# Designing a minibinder for a Streptomyces DUF6262 family protein

The target is a DUF6262 family protein from Streptomyces.

Target sequence: MNGAKHLTDARHQDSERRRAKVLAALDQLSASGADISVSVVSRAAGVHRSLIYRHPDLHAAITTRAAEPQINTAAGPSASKQSLLVDIANLTDRVRRQDTHIRYLEQRLGETLRAVP

Starting binder: SESLLDRADRAASAGDGREAARLAIEAAQRILRNNPHGFSEDPEISLMMILDNLKEALAIRRAQ

Predicted structure:
Amino acid sequence: MNGAKHLTDARHQDSERRRAKVLAALDQLSASGADISVSVVSRAAGVHRSLIYRHPDLHAAITTRAAEPQINTAAGPSASKQSLLVDIANLTDRVRRQDTHIRYLEQRLGETLRAVP
Amino acid sequence: SESLLDRADRAASAGDGREAARLAIEAAQRILRNNPHGFSEDPEISLMMILDNLKEALAIRRAQ
Repeated sequence: MNGAKHLTDARHQDSERRRAKVLAALDQLSASGADISVSVVSRAAGVHRSLIYRHPDLHAAITTRAAEPQINTAAGPSASKQSLLVDIANLTDRVRRQDTHIRYLEQRLGETLRAVP
Repeated sequence: SESLLDRADRAASAGDGREAARLAIEAAQRILRNNPHGFSEDPEISLMMILDNLKEALAIRRAQ
């Protein structure tokens, strides 16, 4: 009983310290006009990104500051999985299109350099 | 996987947007192959991090 309560208290204090670092970093970045994202905030706060994704209140605070809030409270977590998969597919397609274009340009550059006497 | 994400983070920190994107896409494909019928919270957290890696990689490539 006492050991389990002690561990819970220590984890709560650690979580509150890391939470405070994230919120302070978010406030500082917002005040400076910097781009806001989970990656930028986690680096500024000195915490691992997974902390933010595992705590929906931190994640929401960051995404709210990153975009104009159009709060849709009806969607819930299951809608976020489908949206996540769509976003990943769209960005993957964009990367593949860019890679194809870059390879084409690199091929043309190699041809141009060989043609130069 | 988590190790692919770590490598993607290092590639992005080095300014290598092409490698960062390649690693992030590979990580996403691995998770989806391993979870063909859907995924729980842990794979979902990984996919959320992968999405951020893709956004960062695209931003690096746009700047170049």

Every structure and effect described here comes from computational prediction, not measurement.

## The first two helices

How would D9->I + A21->E change the binder's interaction with the target?

Result: It is predicted to weaken it greatly. In the starting binder, our first baseline, D9 forms a salt bridge with target R49, and A21 rests against target V95. The mutant has no reliable bound structure. Losing a charge pair or placing an acid against a nonpolar side chain could each be responsible.

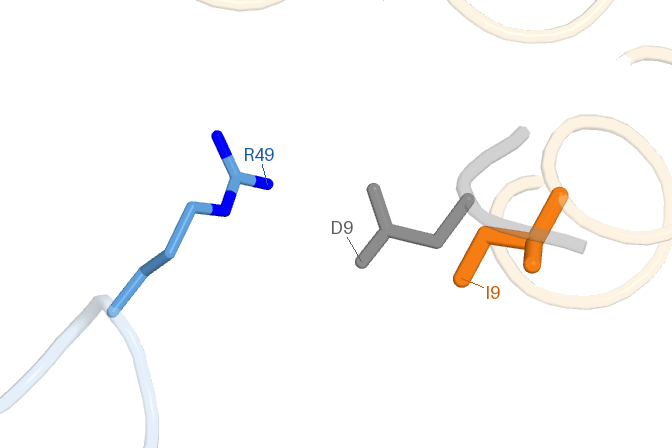
D9->I overlaid on the baseline near target R49, with the old side chain gray, the new one orange and target residues blue. The close-ups each come from a single predicted structure, whose polar contacts are dashed; the description keeps to bonds found in a majority of the models.

Is E2->M + Q29->E expected to strengthen, weaken or preserve binding?

Result: Preserve it, by this estimate. Position 2 makes no lasting target contact with either side chain. Binder Q29 only grazes target R96, whereas E29 forms a salt bridge with it. Meanwhile, binder M48 loses contact with target H59. With no net gain, the baseline stays.

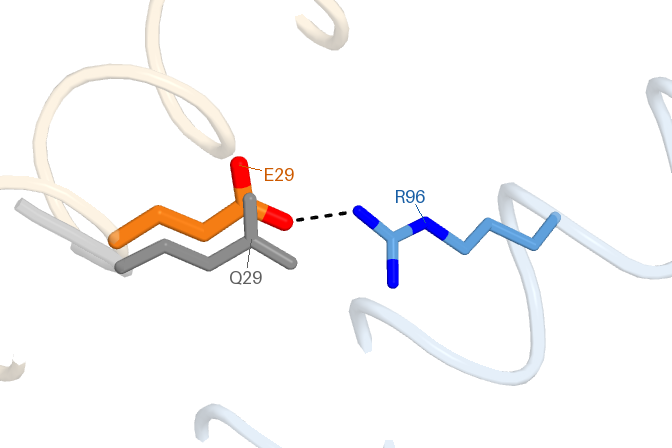
Q29->E beside target R96.

Does the L5->T mutant enhance binding?

Result: No, it reduces predicted binding. Binder L5, in the first helix, has no steady target partner, and the mutant cannot be placed with confidence, so the contacts do not explain the loss.

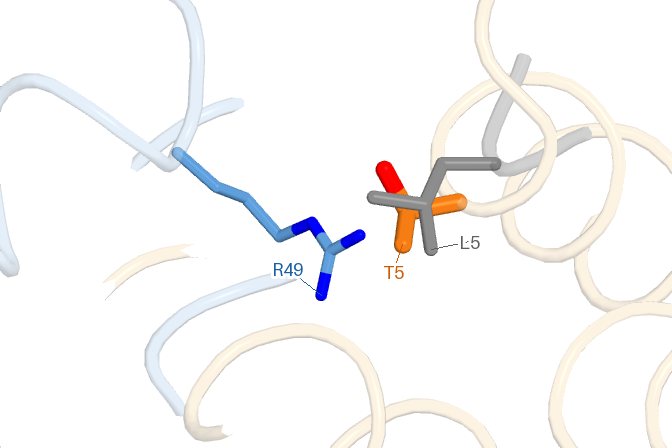
L5->T beside target R49.

## Along the target's long helix

How would R18->V + L47->V change the interaction?

Result: It would weaken it sharply, according to the prediction. Binder R18 pairs with target E106, while L47, in the third helix, nestles against target L84 and I88. Valine lacks arginine's charge and leucine's reach, so either replacement might explain why no dependable complex emerges.

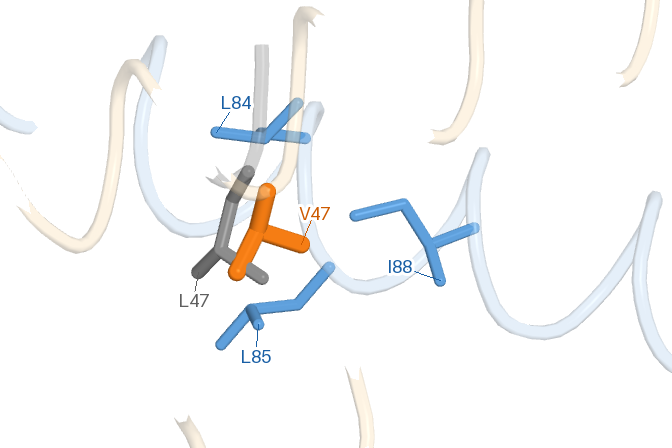
L47->V overlaid on the baseline, with target L84, L85 and I88.

What is the best estimate for F39->G: stronger, weaker or preserved binding?

Result: Weaker, by this estimate. From a binder loop, F39 leans on target K81 and L85 and makes a backbone hydrogen bond to K81. The mutant's placement is uncertain. Glycine removes the aromatic ring and may also make the loop too flexible.

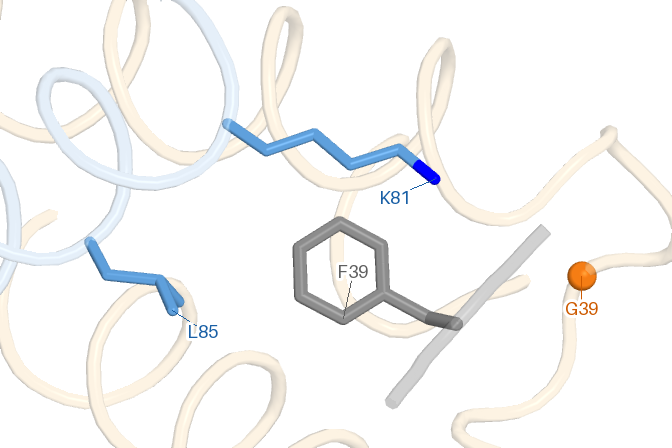
F39->G overlaid on the baseline, with target K81 and L85.

Does L58->R improve binding?

Result: No, predicted binding falls steeply. Binder L58 lies against target L91, R94 and V95. Arginine would bring a positive charge to two nonpolar side chains and another arginine, a plausible reason the mutant finds no convincing fit.

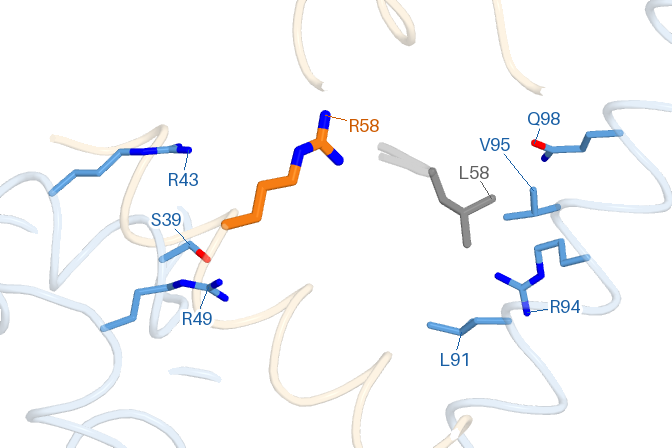
L58->R overlaid on the baseline, with target residues including L91, R94 and V95.

What would S13->A + L51->R + R62->D do to the interaction?

Result: It is predicted to strengthen it, and this mutant becomes the baseline. Binder R62 has no steady partner, but D62 forms a salt bridge with target R94 and a hydrogen bond to Q98. Binder R51 keeps leucine's contacts with target L84 and D87 while giving up I88 and L91. Position 13 makes no stable contact in either form.

Elsewhere, binder L5, D6 and D9 gain hydrogen bonds to target R49, H48 and S39, respectively, while D9 loses its salt bridge to R49 and F39 lets go of target K81. An acid facing R94 is an appealing explanation, but no replacement is tested alone.

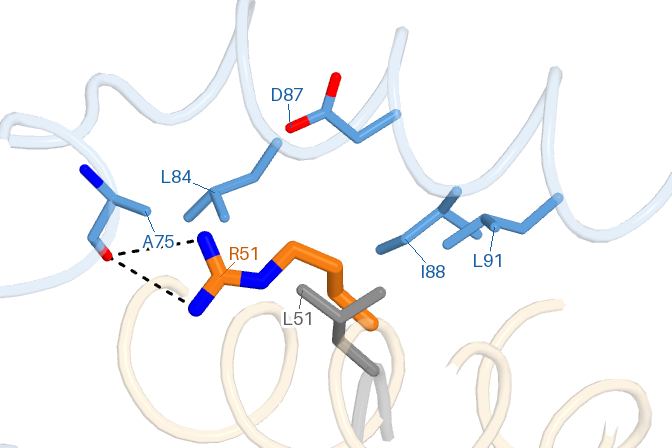
L51->R among target residues including L84, D87, I88 and L91.

Is I25->Y + I45->R + L54->M likely to strengthen, weaken or preserve binding?

Result: Weaken it greatly, by this estimate. In the new baseline, I25 touches target T92 and V95, I45 touches target Y53 and R54, and L54 touches target I88 and L91. No trustworthy complex is predicted for the mutant. Tyrosine may crowd its site, arginine may repel R54, or methionine may fit less snugly.

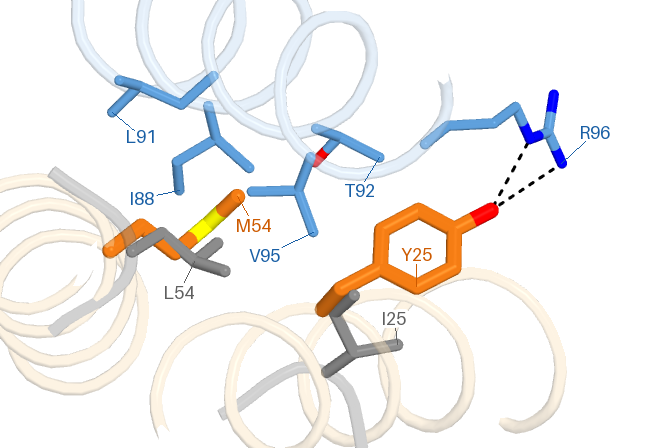
L54->M and I25->Y with target I88, L91, T92, V95 and R96.

Does the I25->M + L58->R mutant bind better?

Result: No, its predicted binding is far weaker, and its position on the target is unresolved. Binder I25 and L58 both meet the patch around target V95. Since L58->R is damaging alone in the starting binder, it may account for this loss too, leaving methionine's effect unknown.

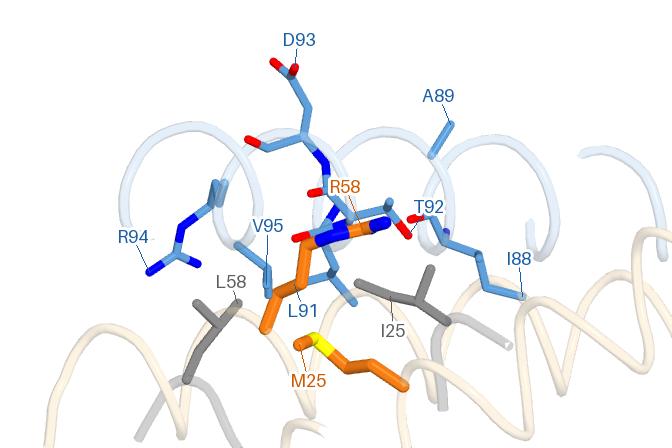
L58->R and I25->M overlaid on the baseline, near target L91, T92, R94 and V95.

How would E56->D + L58->Y alter the interaction?

Result: It is expected to weaken it severely. Binder E56 only brushes target S39 here, while L58 sits against target L91, R94 and V95. The mutant yields no reliable arrangement. Tyrosine may be too bulky for leucine's place, though the shorter acid could also contribute.

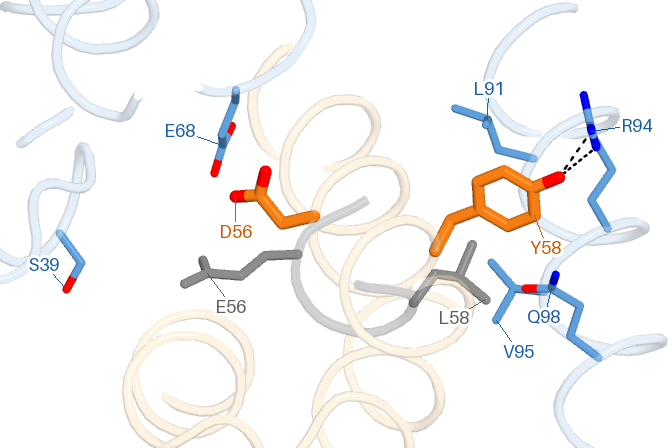
L58->Y and E56->D with target residues including S39, L91, R94 and V95.

## Around target R49 and Y53

Would D52->R strengthen, weaken or preserve binding?

Result: Weaken it greatly, as modelled. Binder D52 lies against target Y53 and hydrogen-bonds to it. A short carboxylate can accept a hydrogen bond from tyrosine's hydroxyl. Long, positive arginine is a poor substitute, which may be why the mutant has no clear docking position.

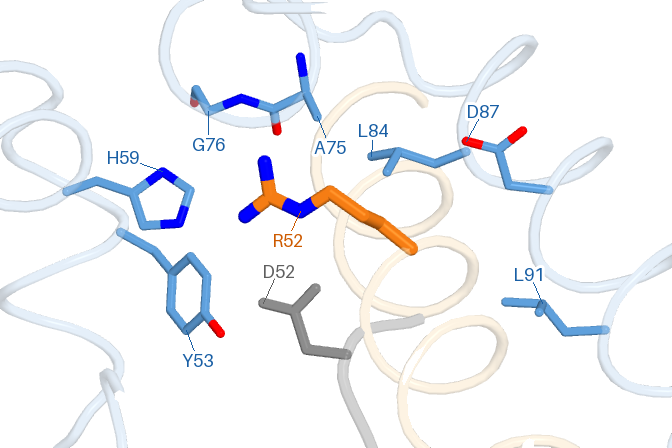
D52->R overlaid on the baseline, with target residues including Y53 and H59.

Does L5->I + N53->M enhance binding?

Result: No, predicted binding is about the same, and the baseline stays. Binder L5's backbone hydrogen bond and N53's hydrogen bond, both to target R49, disappear, and M53 only skims that residue. Binder D9 regains its salt bridge with R49, perhaps compensating, although it loses its packing there and its bond to target S39.

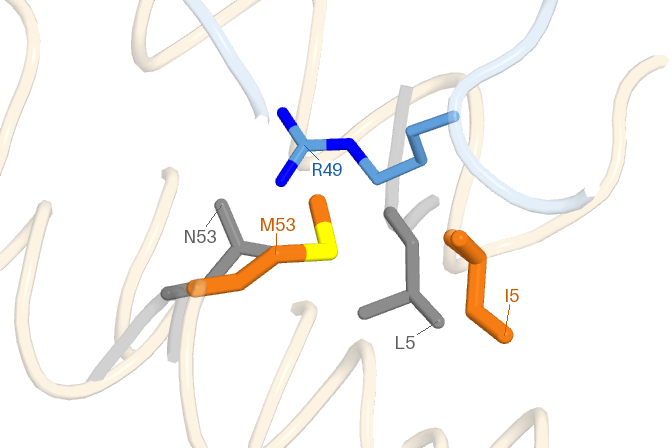
N53->M and L5->I beside target R49.

How would L5->T change the interaction on the current baseline?

Result: It is predicted to strengthen it, and T5 is carried forward. Threonine keeps the backbone hydrogen bond to target R49. Binder M49 gains one to R49 as well, while L47 loses contact with target K81.

The same replacement hurts the starting binder, where position 5 has no steady contact. A smaller, polar residue may help only once this part of the helix engages R49.

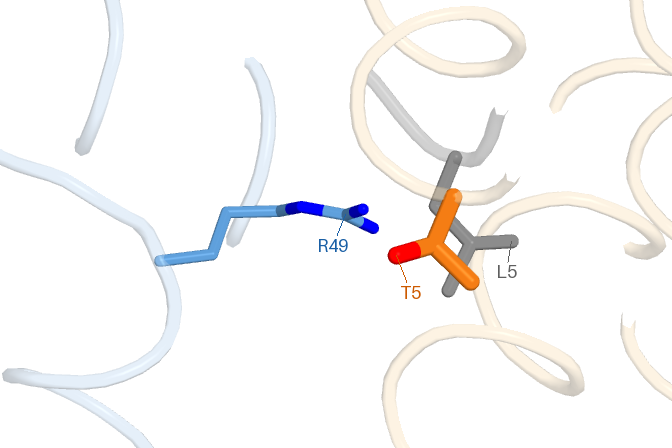
L5->T next to target R49.

## The flanks of the interface

What is the best estimate for T5->G + R51->Y: stronger, weaker or preserved binding?

Result: Much weaker, by this estimate. Binder G5 retains the backbone bond to target R49, and Y51 adds target I71, I88 and L91 to its position's contacts. However, binder L47, M48 and I50 lose their respective contacts with target L85, L84 and I88. The ring may displace neighboring packing, or glycine may destabilize the first helix.

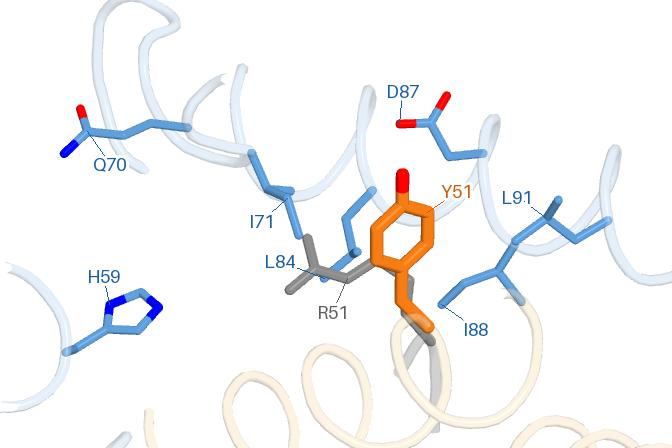
R51->Y among target residues including I71, L84, D87, I88 and L91.

Does the E56->R mutant improve binding?

Result: No, computed binding drops sharply, with no well-defined complex. In this baseline, E56 hydrogen-bonds to target S39 and forms a salt bridge with target R43. Reversing the charge probably turns that attraction into repulsion.

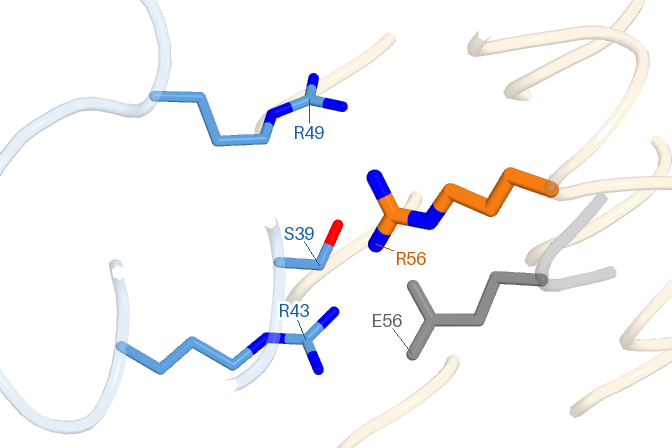
E56->R overlaid on the baseline, with target S39, R43 and R49.

How would A21->S + I25->L affect the interaction?

Result: It is predicted to strengthen it, and both replacements are kept. Binder S21 still meets target V95, and L25 still meets target T92 and V95, while binder R61 stops packing against target Q98. The contacts do not explain the gain, though a subtly better fit is possible.

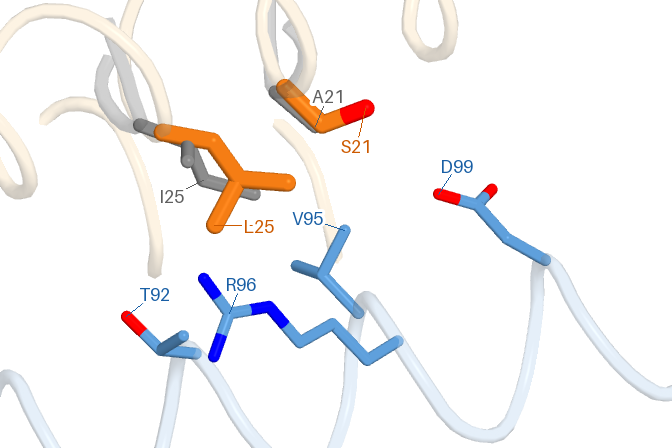
I25->L and A21->S with target T92, V95, R96 and D99.

## What this target wants from a binder

The best design carries L5->T + S13->A + A21->S + I25->L + L51->R + R62->D and is predicted to bind far better than the start.

Its sequence: SESLTDRADRAAAAGDGREASRLALEAAQRILRNNPHGFSEDPEISLMMIRDNLKEALAIRDAQ

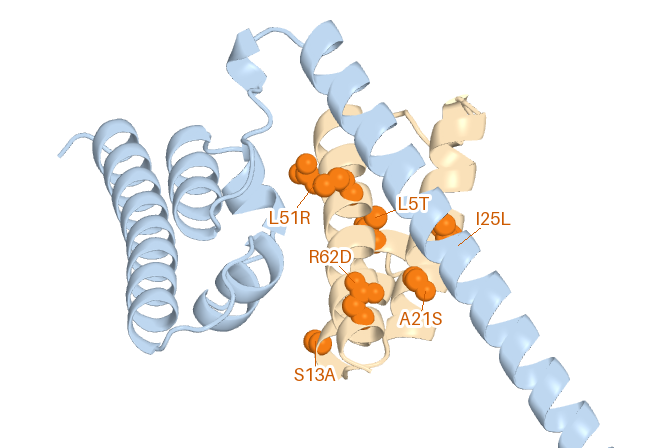
The whole final complex, with the target pale blue, the binder pale orange and side chains that differ from the start as orange spheres.

The predictions favor a nonpolar face along the target's long helix. Binder L47, I50, L54 and L58 cover the stretch from target L84 to V95, with the clearest case for leucine at 58. Beside them, a small residue at 21 and an aliphatic one at 25 meet target V95. Binder I45, M48 and M49 gather around target Y53, where D52 supplies a short hydrogen-bond acceptor.

Around that core, the favored design matches charges: binder D9 and E56 with target R43, D62 with target R94, and binder R18, R51, K55 and R61 with target E106, D87, E68 and D99, respectively. Binder T5, M49 and N53 hydrogen-bond to target R49, although N53 appears replaceable and threonine's benefit depends on the surrounding sequence.

The predictions argue against arginine at binder positions 52, 56 and 58, and against glycine at 39 in the starting binder. Tyrosine at 25, 51 or 58 is also suspect, though each appears only alongside other replacements. An added contact is worth judging by what happens to the rest of the interface, since it can come with losses nearby.